Recognition of an ACT domain surface by a minibinder

The surface that the binder covered on its target, an ACT domain-containing protein from unclassified Chloroflexota, comprised a short helix, the exposed edge of a beta strand and the neighboring sheet. The 67-residue minibinder laid its first helix against the target's helix and paired its third strand with that edge.

Target: MRGSDQGGNIMATELTIKVPNRAGQLAAISTALGDAGVNIAALAGSTLGGKGVVHIVVADKDAARARRALKKAKLRLSSDRKLLEVRLADKPGTLARVAKRLGAGRVSVDSAYLTGIGKRSRTIGFGVKDARKAKKALGR

Starting binder: MKIRIERKGPIVFIAMESDLPLEELLQEAEKLVQELGLRFGEILAAVRDEEGKSHVWIAAYDPSAPN

Predicted complex (target, then binder):
């Protein structure tokens, strides 16, 4: 199917923030982005020895504003990257099939987030180092 | 592989952690949702951390749960 029937898709950016501790800094991140009018589409965090990494997903159109808001709040943005958006039919096995094709194509997947909801579809944003390789693995 | 399942009424939250590459853990996550008989499972987030461990968080619906 070609572009016009990909309802609910967003173009999304993953922001990665290194924090001294995750619990206190989630509130700071949420406040900074909220004050700047930036909607958070997804988030994930992990903890390693009391230190944390927080991943925040925003629409591409908001990424520059999000970066400025985080800098103003003195939050340490370590990286950002555009996500590869993949639309999945709303039926069993479609995520596994896409993940299997990425693995078969030797694409290292760093992250994945629900970034869009359509009538009979879902959109997953994949964080990958090599988007061209990922697209090739998915038949693009 | 570590799997945690937490139920809140008909909603089932699943957290998975593994040394598998993330693309493989995503396949295992969908298999688990299907094996548990859950519906409308959504990947909330999935990340590979700095130590190379993969994490997947899922929200799913248990259609057999009482109202």
């Amino acid at each position: 199917m070609r572009g016009s029937d990909q309802g609910g898709n967003i173009m999304a950016t993953e922001l990665t923030i290194k924090v001294p501790n995750r619990a206190g800094q989630l509130a700071a991140i949420s406040t900074a982005l909220g004050d700047a009018g930036v909607n958070i589409a997804a988030l994930a965090g992990s903890t390693l020895g009391g230190k944390g990494v927080v991943h925040i997903v925003v629409a591409d159109k908001d990424a520059a504003r999000a970066r400025r808001a985080l800098k103003k709040a003195k939050l340490r943005l370590s990286s950002d990257r555009k996500l590869l958006e993949v639309r999945l039919a709303d039926k069993p096995g479609t995520l596994a099939r896409v993940a299997k094709r990425l693995g078969a194509g030797r694409v290292s997947v760093d992250s994945a987030y629900l970034t869009g909801i359509g009538k009979r579809s879902r959109t997953i944003g994949f964080g990958v180092k090599d988007a061209r390789k990922a697209k090739k693995a998915l038949g693009r | 592989m570590k799997i945690r399942i937490e139920r809140k009424g008909p909603i089932v939250f699943i957290a998975m952690e593994s040394d598998l590459p993330l693309e493989e853990l995503l396949q295992e996550a969908e298999k688990l949702v299907q094996e548990l008989g859950l519906r409308f499972g959504e990947i909330l987030a999935a990340v590979r951390d700095e130590e190379g461990k993969s994490h997947v968080w899922i929200a799913a619906y248990d259609p057999s749960a009482p109202n």

All structures and binding effects described here were computed, and none was measured. Each trial mutated the best design so far, called the parent sequence. Mutated residues belong to the binder, and their contact partners to the target.

The first trial, E23A+E30D, altered the binder's first helix. Glu23 had hydrogen-bonded to the backbone of Val109, and Glu30 to that of Gly93, Leu95 and Ala96. This binder was predicted to bind far more weakly than the parent sequence and was discarded. Ala23 met only Ala99, and Asp30 lost Leu95, so either shortened side chain may have loosened the helix.

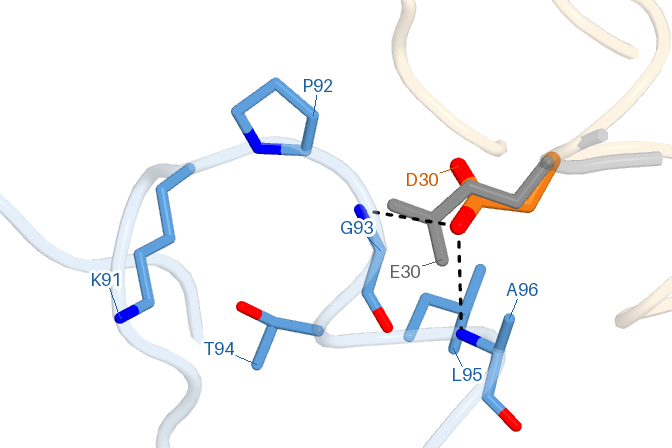
E30D near target Gly93, Leu95 and Ala96, with the old side chain gray, the new one orange and target residues blue. Each close-up shows one of several predicted models, with close polar atoms joined by dashes; the discussion ignores those that don't recur across predictions.

I3T+A45S changed Ile3, a first-strand residue without steady target contact, and Ala45, which lay against Tyr113 from the third strand. Per the model, binding moved upward, and both mutations were kept. Thr3 stayed off the interface, while Ser45 retained Tyr113 and hydrogen-bonded to the backbone of Leu43. The binder's Trp57 also reached target Ala44. The small hydroxyl plausibly anchored the strand, though its effect was not isolated.

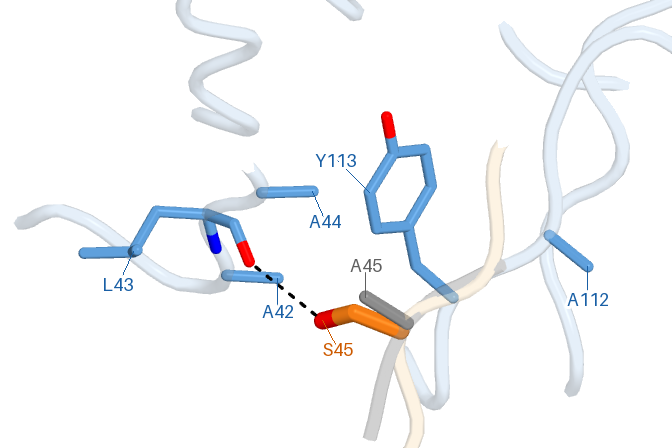
A45S with target Leu43, Ala44 and Tyr113.

F40L+G41P replaced loop residues, Phe40 having grazed Leu95 and Arg122, and Gly41 having brushed Leu114. This form performed worse than the parent sequence in the prediction. Neither new residue held a contact, and the binder's Leu44 lost its backbone hydrogen bond to target Leu114, suggesting that the altered loop disturbed the adjoining strand.

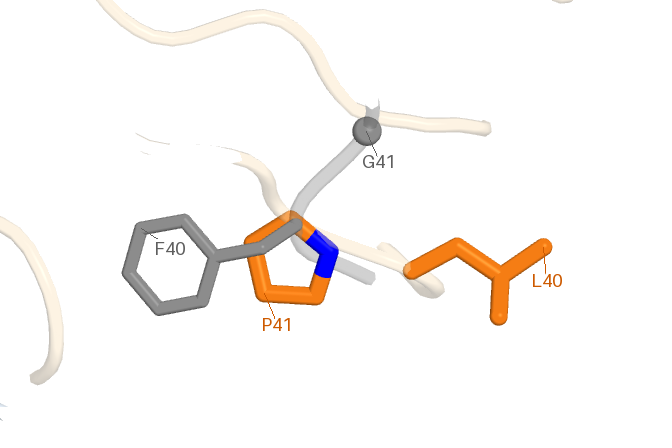
F40L+G41P, with the old binder superimposed on the new pose and no target residue near enough to draw.

E30D+R39Q shortened Glu30, with its three backbone partners, and replaced Arg39, a loop residue then without steady contact. The model expected binding to fall. Asp30 again held Gly93 and Ala96 but missed Leu95, a possible cause, while Gln39 engaged nothing.

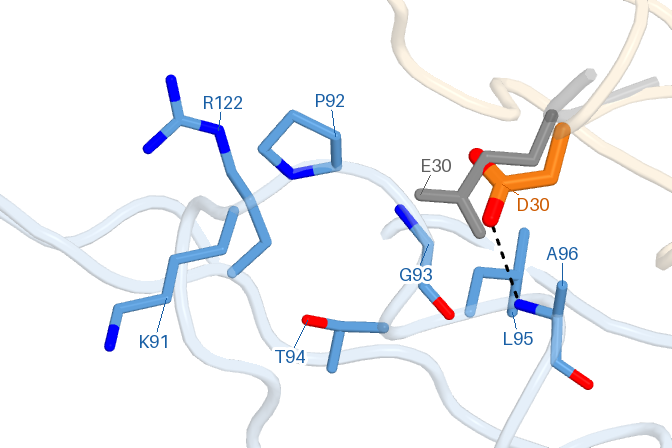
E30D with target Gly93, Leu95 and Ala96.

E42R+R48Y+E51D involved the third strand and following loop. Glu42 had skimmed Leu114, Arg48 had paired backbones with Asp110, and Glu51 had rested against Leu48. Once these mutations were made, the modelled interaction was severely undermined. Arg42 formed a salt bridge with Asp90, but Tyr48 lost the backbone bond and Asp51 had no steady partner. The binder's Glu50 also traded target Lys18 for Arg22. One new ion pair apparently could not offset these losses.

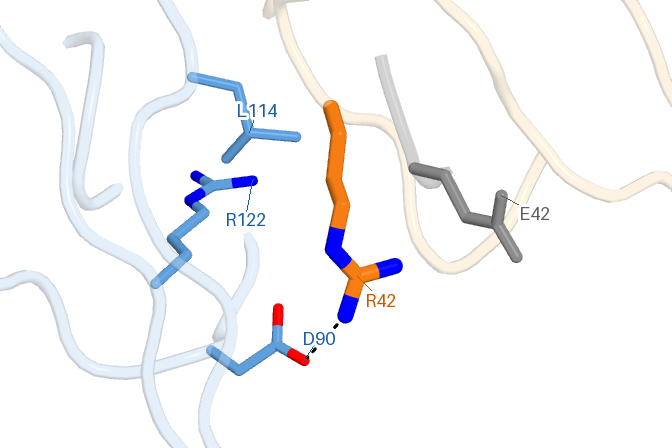
E42R with target Asp90, Leu114 and Arg122, the old binder superimposed on the new pose.

E30D+V33L combined a change at Glu30, still bonded to Gly93, Leu95 and Ala96, with one at Val33, a helix residue off the interface. It was expected to improve binding and became the parent sequence. This time Asp30 held all three partners, and the binder's Leu44 settled against target Ala112 and Tyr113. Leu33 made no steady target contact, but its bulk may have repositioned the helix to suit the shorter acid.

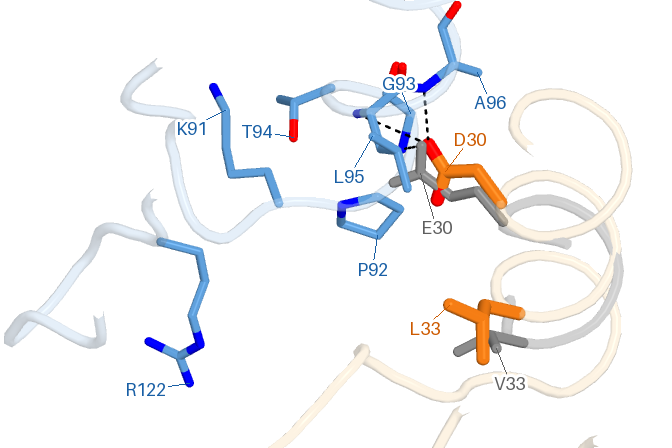
E30D+V33L with target Gly93, Leu95 and Ala96.

D30E+Q34E lengthened the triply bonded Asp30 and charged Gln34, a helix residue lying against Pro92. This binder was predicted to bind more weakly than the parent sequence. Glu30 gained a salt bridge with Arg122 but lost the hydrogen bond to Gly93, and Glu34 left Pro92. The binder's Leu44 also lost its two new contacts, so the fit probably mattered more than the added ion pair.

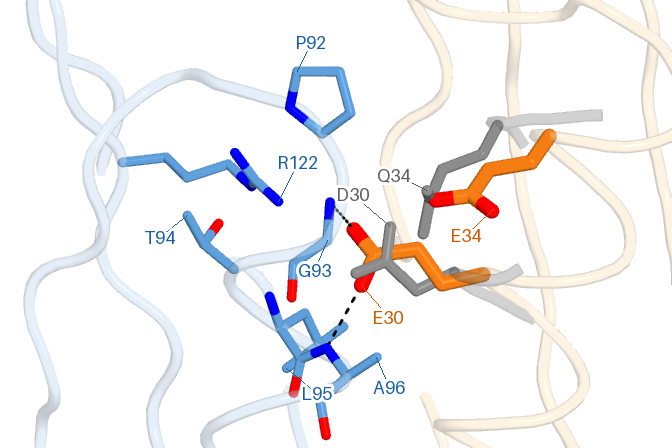
D30E+Q34E with target Pro92, Gly93 and Arg122.

F40Q+E50R removed Phe40, by now nestled against Arg122 and Ile124, and reversed the charge of Glu50, the salt-bridge partner of Lys18. Predicted binding moved sharply downward. Gln40 found no steady partner, and Arg50 only grazed Lys51. Both lost ring contacts and a positive charge near lysines were plausible causes.

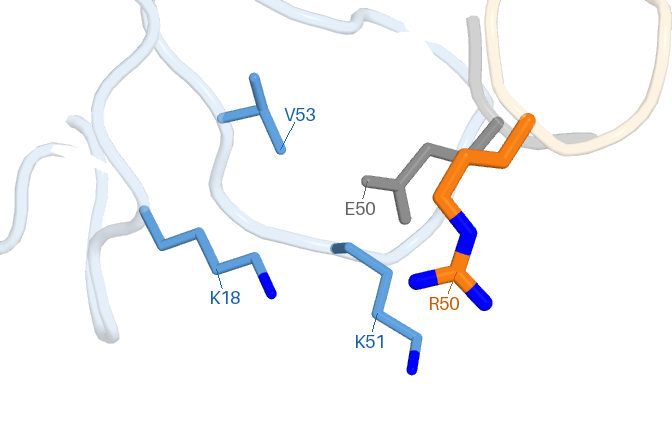
E50R with target Lys18, Lys51 and Val53.

D30N+E51R neutralized Asp30, bonded to Gly93, Leu95 and Ala96, and reversed the charge of Glu51 beside Leu48. In the model, this form performed far worse than the parent sequence. Arg51 still reached Leu48, but Asn30 merely touched Ala96, without hydrogen bonds. The target's helix begins here, and its exposed backbone NH groups probably suited a carboxylate better than an amide.

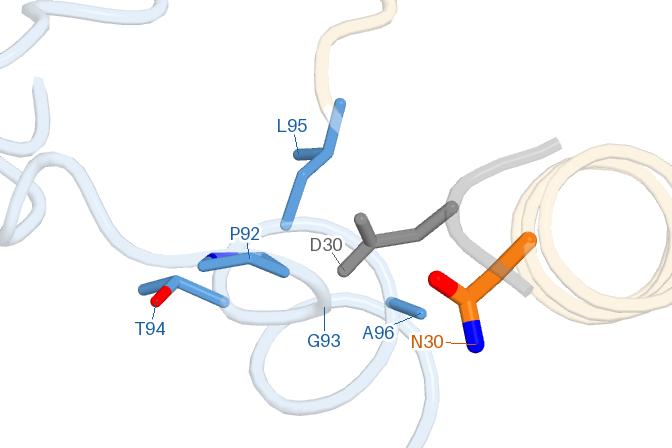
D30N with target Gly93, Leu95 and Ala96.

D30L+A46T replaced the same aspartate along with Ala46, which lay against Ala112 and paired with its backbone. The model expected binding to fall steeply. It could not place the binder reliably, leaving no contacts to interpret, although a leucine side chain could not have supplied the aspartate's hydrogen bonds.

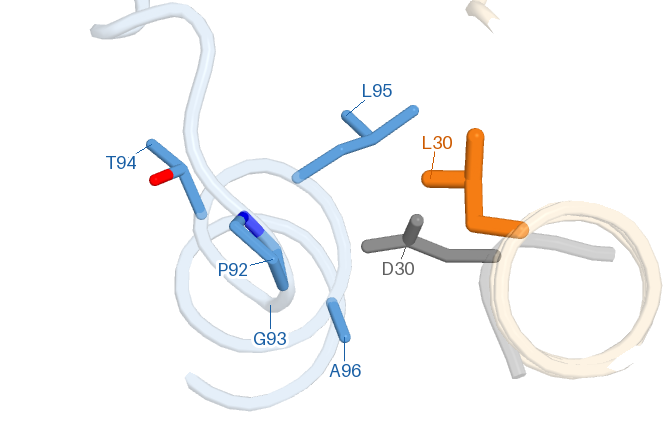
D30L with target Gly93, Leu95 and Ala96.

R39D+G41P+N67Q changed Arg39, now in a salt bridge with Asp90, Gly41, which brushed Leu114 and Arg122, and the uninvolved terminal Asn67. The computed interaction was strengthened, and all three mutations were carried forward. Asp39 and Gln67 had no steady partners and Pro41 only skimmed Leu114, but the binder's Phe40 gained target Leu88 and Asp90. The reshaped loop may have seated this ring better; proline's earlier, unfavorable appearance had coincided with the ring's removal.

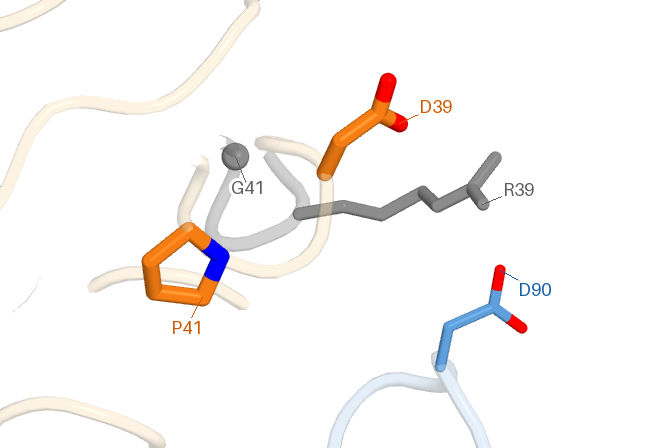
R39D+G41P with target Asp90.

E23N+D49V altered Glu23, resting against Val109, and Asp49, a third-strand residue lightly touching Ser46 and Thr47. It was expected to weaken binding greatly. Val49 only grazed Ser46. Asn23 hydrogen-bonded to the backbone of Ala99, Val107 and Val109, yet the binder's Asp30 lost target Gly93. Gains at one end of the helix may have displaced the other.

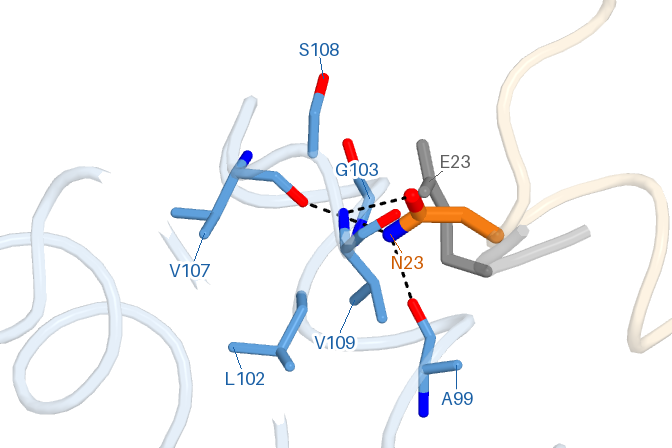
E23N with target Ala99, Val107 and Val109.

Q27N+V47Y+E51K changed three contacting residues: Gln27 against Ala96, Ala99 and Lys100, Val47 against His55, and Glu51 against Leu48. This binder was predicted to bind far more weakly than the parent sequence. No dependable arrangement emerged, so crowding by the large tyrosine remained only a conjecture.

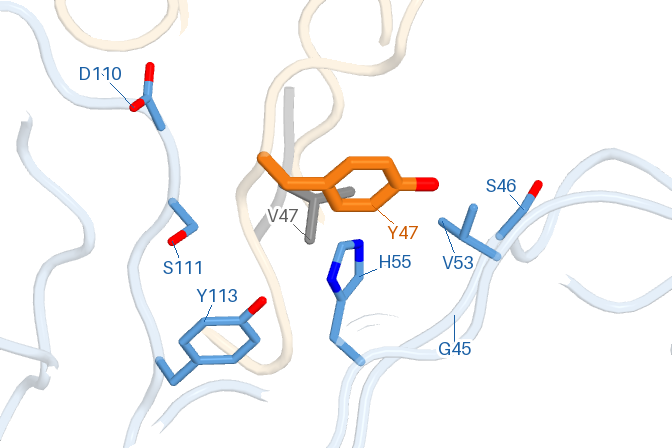
V47Y with target His55, Asp110 and Tyr113.

A46L+D49G enlarged Ala46, the backbone partner of Ala112, and removed the side chain of Asp49 near Ser46 and Thr47. Per the model, binding moved far downward. Leu46 kept the pairing and pressed against Ala112, while Gly49 skimmed Ser46. However, the binder's Glu23 lost target Val109 and its Asp30 lost the bond to target Leu95, perhaps because the added bulk shifted the helix.

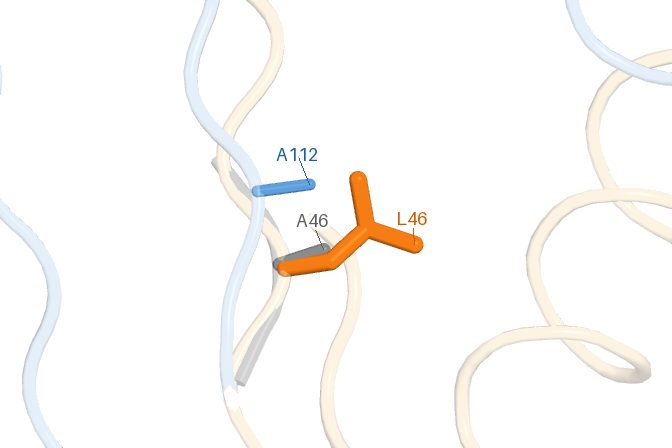
A46L with target Ala112.

A46I+V47A enlarged that same alanine and trimmed Val47 beside His55. This form was predicted to perform far worse than the parent sequence. Ile46 stayed paired with Ala112 and reached Ser111, but Ala47 made only glancing contacts. The same two helix contacts disappeared, again suggesting little room at binder position 46.

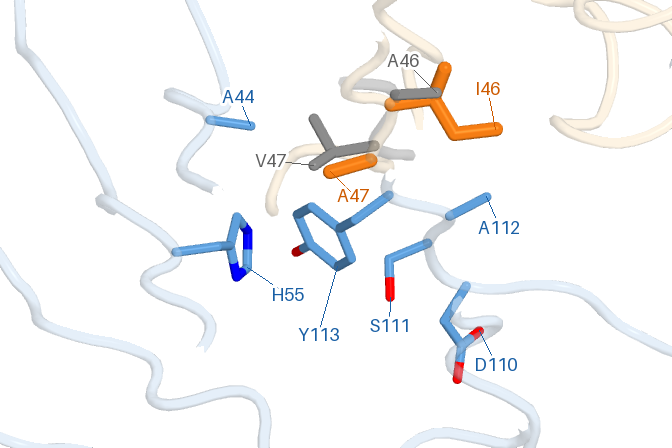
A46I+V47A with target His55, Ser111 and Ala112.

E23Q+P41G+Q67N neutralized Glu23 beside Val109 and reverted Pro41, which brushed Leu114, and the contact-free Gln67. The model expected binding to fall markedly. Gln23 kept Val109, reached Ala99 and hydrogen-bonded to the backbone of Val107; Gly41 made only light contacts and Asn67 no steady ones. The binder's Glu50 lost target Leu48, but the contacts did not explain so large a decline.

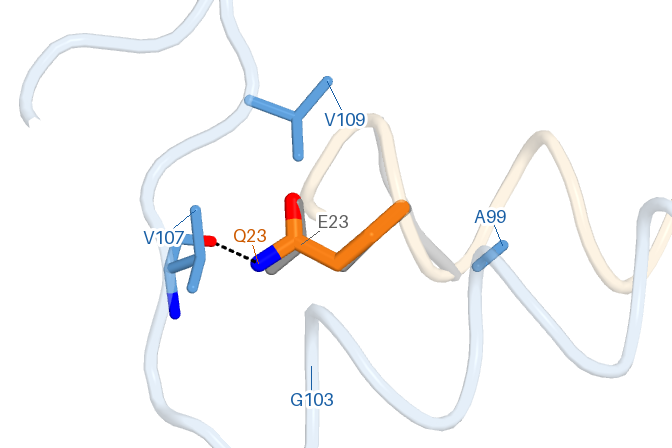
E23Q with target Ala99, Val107 and Val109.

The best design overall carried I3T+E30D+V33L+R39D+G41P+A45S+N67Q. It was predicted to bind far better than the starting binder, with a confidently modelled interface.

Final binder: MKTRIERKGPIVFIAMESDLPLEELLQEADKLLQELGLDFPEILSAVRDEEGKSHVWIAAYDPSAPQ

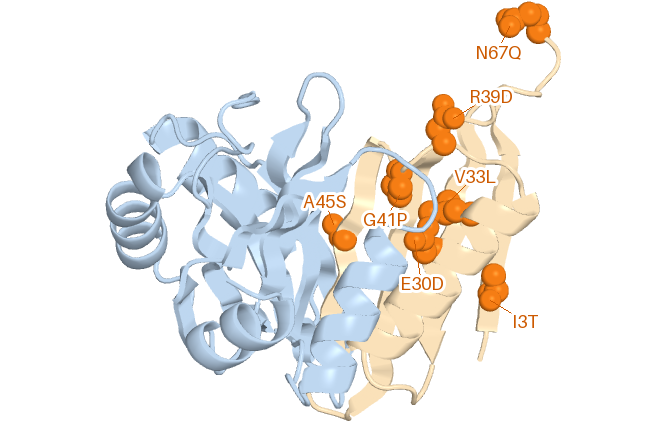
The final complex, with the target pale blue, the binder pale orange and side chains differing from the start as orange spheres.

The predictions favored a binder that both capped the target's helix and extended its sheet. The cap called for an acid at binder position 30 facing target Gly93, Leu95 and Ala96, with aspartate preferred when accompanied by Leu33. The binder's Leu44, Ala46 and Arg48 paired backbones with target Leu114, Ala112 and Asp110. Along that strand the model favored a small hydroxyl at 45, alanine at 46 and a compact hydrophobic valine against target His55 at 47.

Around this core, it favored the aromatic Phe40 against target Leu88, Arg122 and Ile124, followed by Pro41, and glutamates at binder positions 23, 50 and 51 facing target Val109, Lys18 and Leu48. The binder's Leu22, Gln27, Gln34 and Trp57 supplied further close contacts. The changes to avoid were neutralizing positions 23 or 30, enlarging 46, removing the ring at 40, and placing positive charge at 50 or 51. Because mutations always came in groups, each of these preferences remains an inference.